# Tuning a nanobody against a bacterial Nudix hydrolase domain

The target is a bacterial protein containing a Nudix hydrolase domain.

Target sequence: MTEKKGFVRVRIGVLIFERDSILLVHHKKEDRDYWLLPGGGLEARESIEECARRELLEETGYEVAVKKLLFTSETLYPGRERHIMHMNFLAEITGGAPKKPEDERIVDHRFVPLSEFANYKFYPNIKEEIIRAARNNFEGGAEHLGLRWE

Starting nanobody: QVQLVESGGGLAKPGGSLRLSCVATGTDVRIRVMGWYRQAPGKDRELVAEINRFGFTNYADSVKGRFTISRDDAKNAVYLQMSDLKSEDTAVYYCNIRASEYLYTSRGSEDYWGQGTRVTVSS

A model of the two together, with the target as the first chain:
Amino acid sequence: MTEKKGFVRVRIGVLIFERDSILLVHHKKEDRDYWLLPGGGLEARESIEECARRELLEETGYEVAVKKLLFTSETLYPGRERHIMHMNFLAEITGGAPKKPEDERIVDHRFVPLSEFANYKFYPNIKEEIIRAARNNFEGGAEHLGLRWE
Amino acid sequence: QVQLVESGGGLAKPGGSLRLSCVATGTDVRIRVMGWYRQAPGKDRELVAEINRFGFTNYADSVKGRFTISRDDAKNAVYLQMSDLKSEDTAVYYCNIRASEYLYTSRGSEDYWGQGTRVTVSS
Repeated sequence: MTEKKGFVRVRIGVLIFERDSILLVHHKKEDRDYWLLPGGGLEARESIEECARRELLEETGYEVAVKKLLFTSETLYPGRERHIMHMNFLAEITGGAPKKPEDERIVDHRFVPLSEFANYKFYPNIKEEIIRAARNNFEGGAEHLGLRWE
Repeated sequence: QVQLVESGGGLAKPGGSLRLSCVATGTDVRIRVMGWYRQAPGKDRELVAEINRFGFTNYADSVKGRFTISRDDAKNAVYLQMSDLKSEDTAVYYCNIRASEYLYTSRGSEDYWGQGTRVTVSS
């Protein structure tokens, strides 16, 4: 009998803005169609900045620099099979050029005006917190948002 | 190398209107918070209005409903439309680009100020 261990994963997500618009990635998998922040799973041998740079280059073609932690949140799925700590950072583009994603599940990336962002099907459920932070010029300390589903 | 040039100040009667303009050179204003401050004789400089890159605004209570801030990023400019002017609005008005702790270039880490434009409201 093999022992099984649960893993807590850390997902790095970045908030990148151009003028009034936020960069989102479009995820399409089987019958699911939704948007999320660019980013991905933190690997054991890389820093947060290295993770953000790697994931943004793969997903969008942009080179980025991480600026500031804005949010942490936690996703613990029904049945407790998956457990994700989300760390979401303000970041900026420092170079590169947009390209098609190298991942079949990510079909597009797009700058979405913040005025339209609330209408997007987006996970995790943190859109209101993103809009509030933008209204406040990303001032203040990082905020832990707790458990976020959907 | 960053310069802010204000214009539009002058003499107004109570109930009148003025439009202040501020044009920046030497920096890109698109991601910055821009604003107007004022300083009356014998008083500290105070925020009048500010507008961020997303268009969200903040106004001093004393000017809400009478003043409107706006930006035109293509012209690298910020404006203050002043209506229903009162004698207590008499001050030197300063354009500001606010420092951002999230930009680590020398241009991002400092506030920039204009030289000021005088507004006098008297009967």

The site combines a hydrophobic patch (target F17, L90, L114, A134 and F138) with polar neighbors, including R19, K67, K68, R135, N137 and E139. Numbering is sequential along each chain, not by an antibody scheme. All structures and binding effects here are computed, not measured.

Mutations always belong to the binder, and each candidate is built from and compared with the current lead, initially the starting nanobody.

## Candidate 1

Do N52Y, F54W and Y102F disrupt association with the target?

Prediction: Yes, severely, and no reliable pose emerges. In CDR2, N52 hydrogen-bonds to the backbone of target A134 and R135, while F54 fills the hydrophobic patch. Larger rings may crowd both spots. In CDR3, Y102F removes the hydroxyl that presumably bonds to target K68. The three effects cannot be separated.

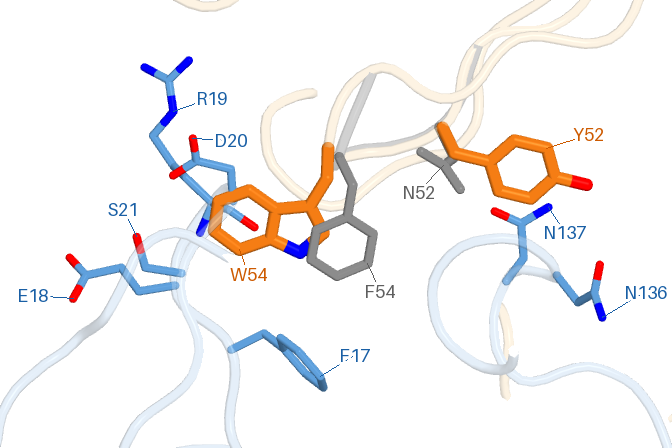
F54W and N52Y are overlaid near target F17, R19, D20 and N137, with old side chains gray, new ones orange and target residues blue. Dashes in these pictures mark polar contacts in a single prediction; the text goes by what most predictions agree on, which may be fewer bonds.

## Candidate 2

Do F56I and Y104N strengthen the binder's hold?

Prediction: No, binding gets much weaker, with no dependable pose. F56 in CDR2 rests on target A134 and R135, and Y104 in CDR3 packs and hydrogen-bonds with target K67. Both replacements are smaller and may cover these surfaces poorly.

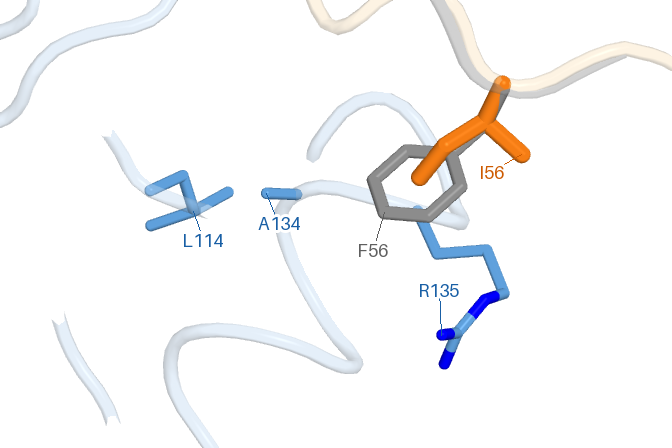
F56I is overlaid beside target L114, A134 and R135.

## Candidate 3

What do V33I, E101P and D111N do to affinity?

Prediction: They raise it, and this becomes the current lead. In CDR3, P101 packs against target E139, where E101 had no lasting contact. Removing two acids may ease repulsion from E139, though N111, like D111, makes no stable contact. CDR1's I33 only grazes target N137, which V33 packed against. Binder R98 also loses its salt bridge to E139, and Y102 its bond to the target F138 backbone.

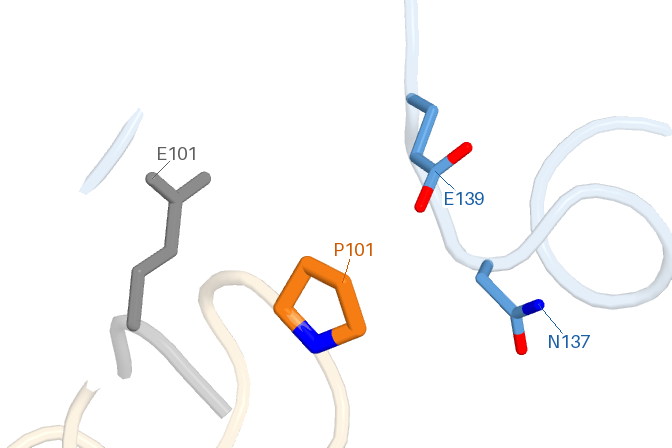
E101P is overlaid beside target N137 and E139.

## Candidate 4

Could M34V boost binding?

Prediction: Yes, it likely does, and it joins the current lead. Neither side chain at this CDR1 position steadily touches the target, and binder P101 stops packing on target E139, so contacts do not explain the gain. Position 34 usually faces the nanobody core, where valine might subtly reposition the loop.

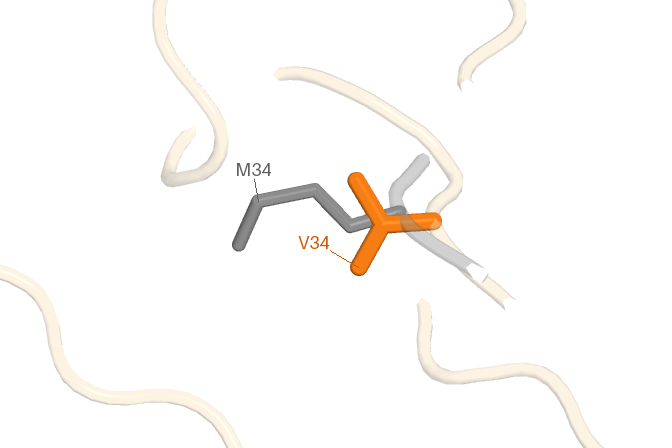
M34V is shown, with no target residue near enough to draw.

## Candidate 5

True or false: the variant with R30S, I31V and Y104F binds about as well as the current lead.

Prediction: False; it binds better and takes over as lead. In CDR1, R30 holds a positive charge close to target R19, whereas S30 hydrogen-bonds to it, plausibly relieving repulsion. V31 packs on R19 as I31 did. F104 trades a backbone bond to target E92 for packing on K67, L90 and E92, while binder L103 leaves L90. No mutation earns individual credit.

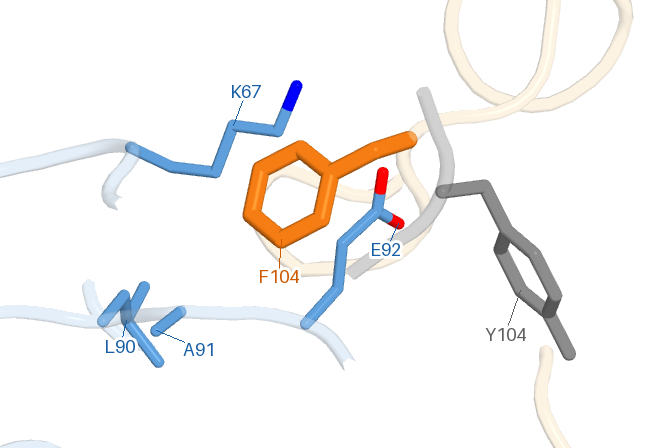
Y104F is shown with target K67, L90 and E92.

## Candidate 6

What is the expected binding outcome of V31G, F56W and R98F?

Prediction: Probably much diminished binding, without a reliable pose. Glycine removes the side chain touching target R19. Tryptophan may be too large for F56's seat on target L114, A134 and R135. Phenylalanine cannot form the salt bridge to target E139 that CDR3's R98 has regained in the current lead.

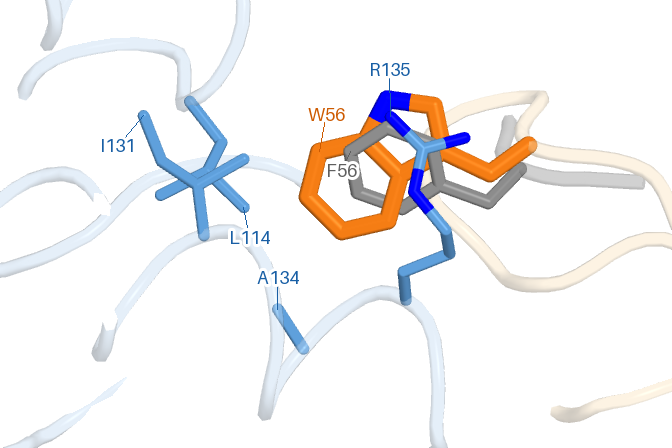
F56W is overlaid beside target L114, I131, A134 and R135.

## Candidate 7

Do S30W, F54I and Y102S disrupt association?

Prediction: Yes, strongly, and the pose becomes uncertain. A bulky ring replaces the serine bonded to target R19. Meanwhile, F54 and Y102, which both touch target F138, give up their rings, perhaps leaving the hydrophobic patch underfilled.

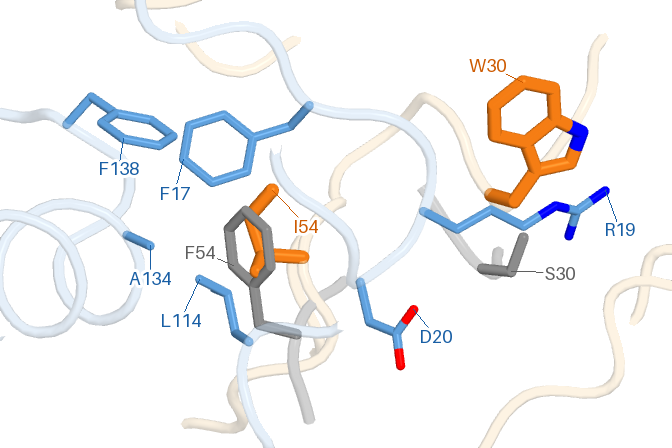
F54I and S30W are shown with target F17, R19, L114, A134 and F138.

## Candidate 8

Do F54L, F56L and P101Q strengthen the binder's hold?

Prediction: No, binding gets far weaker. L54 keeps target F17 and L114 but loses D20, A134 and F138. L56 retains its predecessor's partners, and position 101 lacks steady contact either way. Binder T57 and N58 gain bonds to target R135, while R53 loses its backbone partner, target R19. Leucine may be too small to span F54's patch.

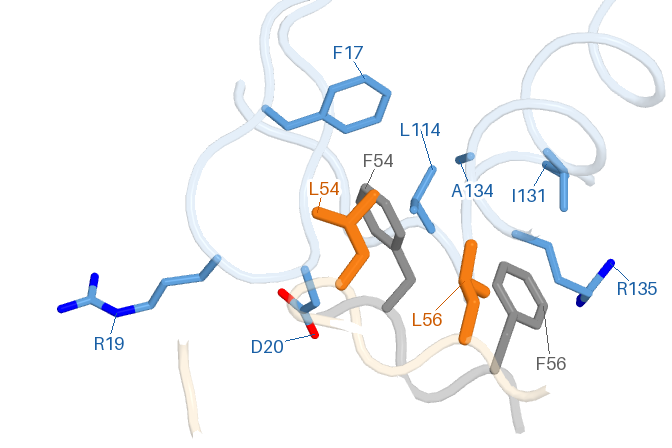
F54L and F56L are shown with target F17, D20, L114, A134 and R135.

## Candidate 9

What do F56Q and R98M do to affinity?

Prediction: They reduce it sharply, leaving no trustworthy pose. Glutamine brings a polar amide to the largely nonpolar surface around target L114 and A134, and methionine has no charge to pair with target E139. Either could contribute.

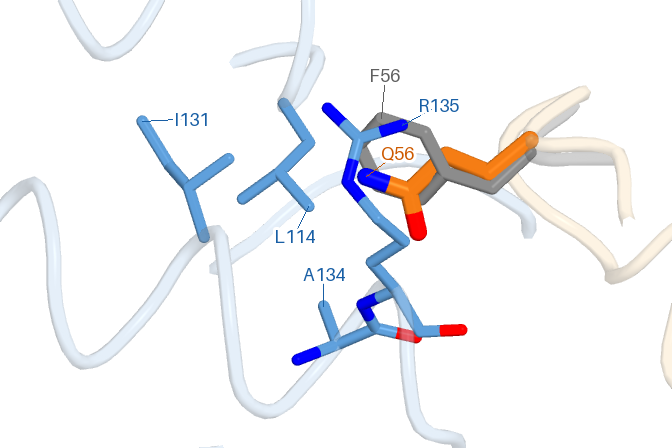
F56Q is overlaid beside target L114, I131, A134 and R135.

## Candidate 10

Could F56Y and R98Y boost binding?

Prediction: No, they likely reduce it greatly, and no clear pose forms. Y56 keeps the ring but adds a hydroxyl that may fit poorly near target L114. Y98 gives up the charge pair with target E139, so the cause remains ambiguous.

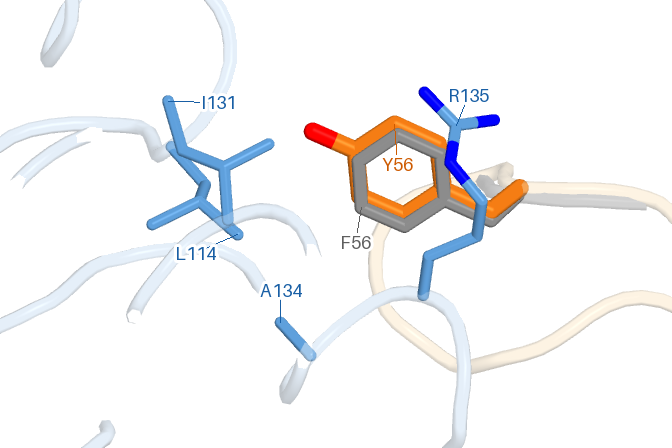
F56Y is overlaid beside target L114, I131, A134 and R135.

## Candidate 11

True or false: the F56V variant and the current lead bind about equally.

Prediction: False; the variant binds far worse, with no reliable pose. This single mutation isolates position 56. Valine is hydrophobic but short and branched, suggesting that target L114, A134 and R135 need the reach and flat face of phenylalanine.

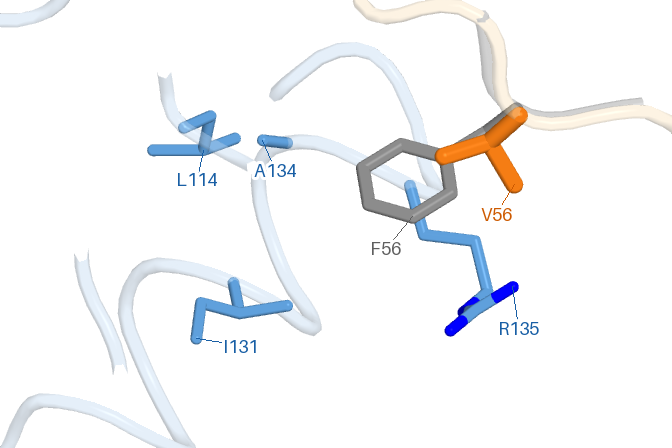
F56V is overlaid beside target L114, I131, A134 and R135.

## Candidate 12

What is the expected binding outcome of R53E, P101N and Y102L?

Prediction: Probably greatly diminished binding. CDR2's R53 packs on target R19 and bonds to its backbone, whereas E53 only brushes R19 and the like-charged D20. N101 gains a bond to the target N137 backbone, and L102 keeps target F138 while exchanging N137 for F17 and L90. These additions apparently cannot offset the losses, which include binder F56's contact with target L114.

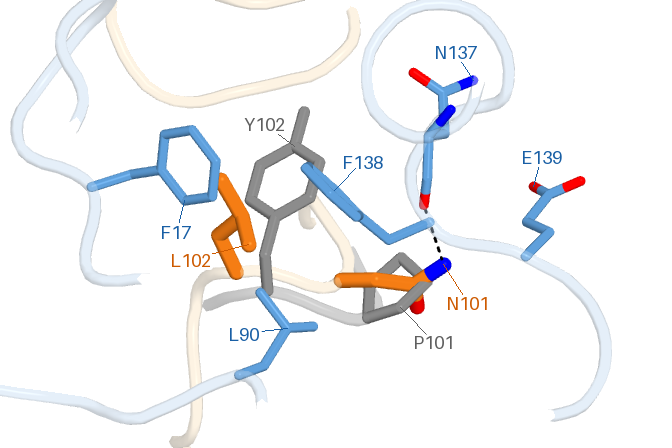
Y102L and P101N are shown with target F17, L90, N137, F138 and E139.

## Candidate 13

Does R53W disrupt association?

Prediction: Yes, association weakens. Tryptophan loses the bond to the target R19 backbone and merely skims R19 and D20. CDR3 also rearranges: L103 gains target F17 and L90, while F104 swaps its packing for a backbone bond to target E92. Arginine's long, flexible hydrogen-bond donor seems to suit this loop better.

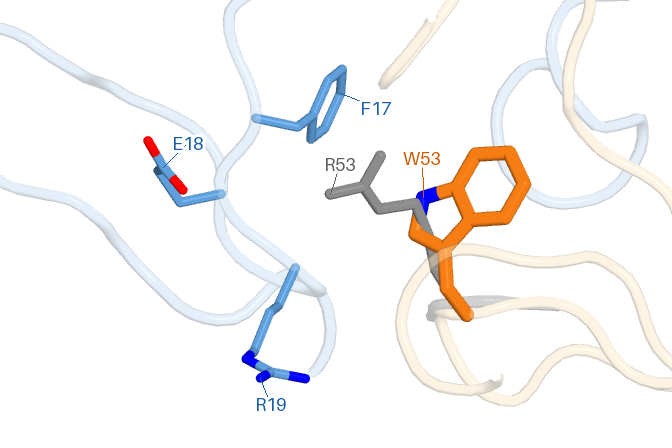
R53W is shown with target F17, E18 and R19.

## Candidate 14

Do D28Q, S30D and I33L strengthen the binder's hold?

Prediction: No, binding gets much weaker, and the pose shifts. D30 loses serine's bond to target R19 and lands near target E92, where like charges probably repel. Also in CDR1, Q28 loses a faint R19 contact and L33 loosens against target N137. Binder N52 gains a bond to the target R135 backbone, but F104 leaves E92.

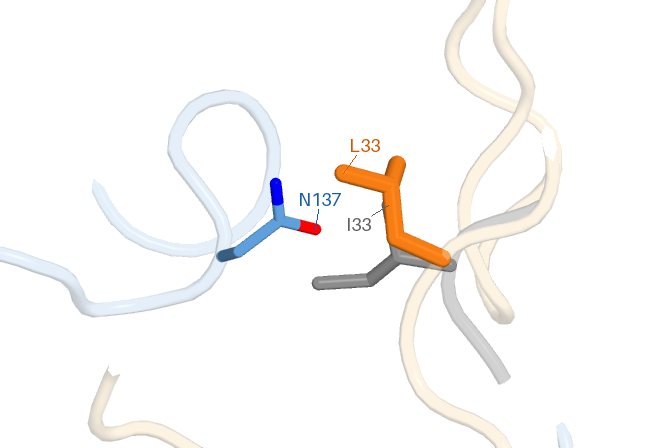
I33L is shown with target N137.

## Candidate 15

What do I33V and R98F do to affinity?

Prediction: They reduce it greatly, with no dependable pose. Valine shortens the side chain on target N137, but the starting design accommodates it. Suspicion therefore leans toward F98, a rigid, uncharged ring replacing the partner of target E139.

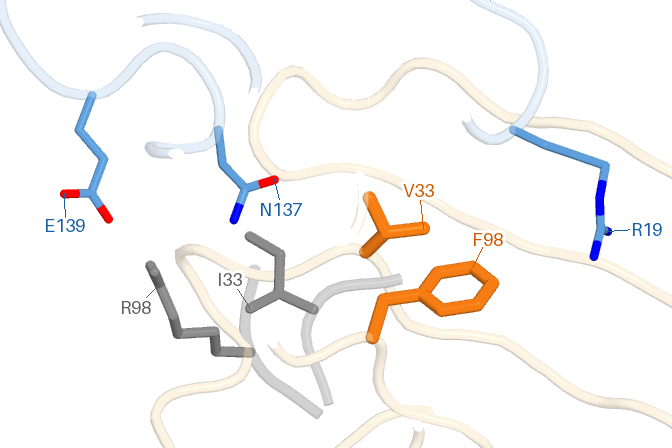
I33V and R98F are shown with target R19, N137 and E139.

## Candidate 16

Could D28T, F56Y and Y102S boost binding?

Prediction: No, they likely reduce it substantially. S102 hydrogen-bonds to target K67, K68, F138 and E139, and binder S100 to target N137. However, Y56 loses target L114, T28 loses its slight touch on target R19, binder F104 leaves K67 and L90, and R98's salt bridge breaks. Exposed hydrogen bonds compete with water and may be poor compensation for lost packing.

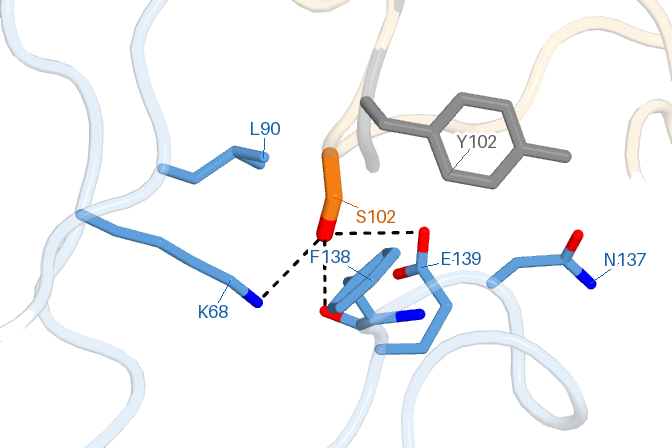
Y102S is shown with target K68, L90, N137, F138 and E139.

## Candidate 17

True or false: the variant with S30G and F104G binds about as well as the current lead.

Prediction: False; it binds better and becomes the lead. G30 gives up the bond to target R19, and G104 abandons packing on target K67, L90 and E92, keeping only a faint E92 contact. Binder R98 loses its salt bridge, while P101 gains target N137. The contacts hardly explain the gain, though glycine may let the loops settle more comfortably.

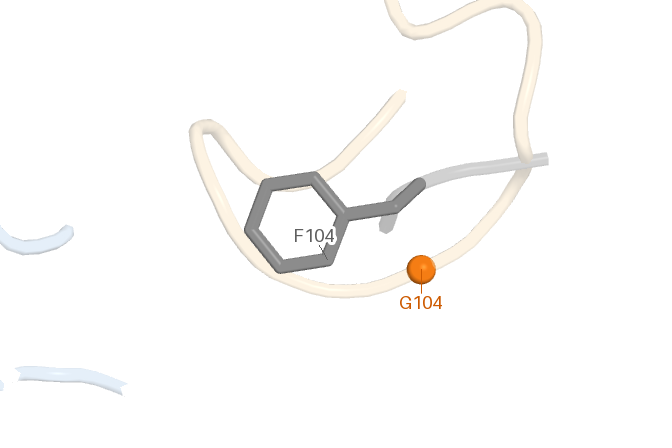
F104G is shown in overlay, with no target residue near enough to draw.

## What this target wants

Candidate 17 is the best overall, with a confidently modelled interface and far better predicted binding than the start. It carries R30G, I31V, V33I, M34V, E101P, Y104G and D111N.

Final sequence: QVQLVESGGGLAKPGGSLRLSCVATGTDVGVRIVGWYRQAPGKDRELVAEINRFGFTNYADSVKGRFTISRDDAKNAVYLQMSDLKSEDTAVYYCNIRASPYLGTSRGSENYWGQGTRVTVSS

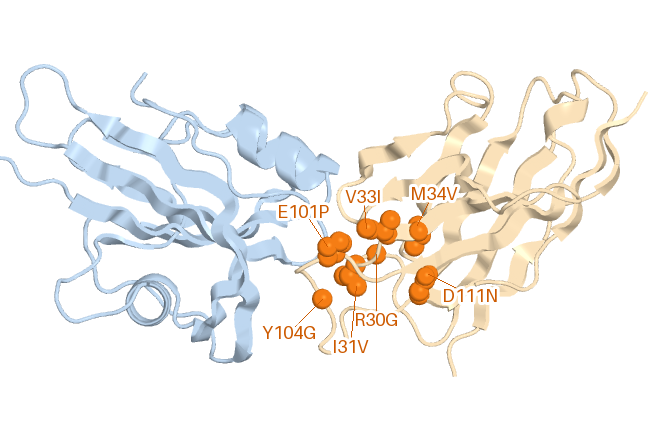
The whole final complex shows the target in pale blue, the binder in pale orange and side chains that differ from the start as orange spheres.

The predictions favor an aromatic center in CDR2, with F54 on target F17, D20, L114, A134 and F138, and F56 on target L114, I131, A134 and R135. Every candidate replacing either fares far worse, although only F56V is tested alone. Beside them, N52 supplies hydrogen bonds to target A134 and N137, and R53 grips the target R19 backbone.

Target R19 pairs with binder D28 and framework D73 in the final model and packs against V31. Nearby position 30 appears best small and uncharged, and valine is favored over methionine at 34.

In CDR3, the predictions favor nonpolar packing: P101 on target N137 and E139, and Y102 and L103 on target L90 and F138. Position 104 needs no side chain. R98 is prudent to keep, since all candidates replacing it lose heavily, yet its salt bridge appears dispensable.

The changes to avoid, on these predictions, are resizing the CDR2 phenylalanines, replacing R53, placing like charges together, and trading aromatic packing for surface hydrogen bonds.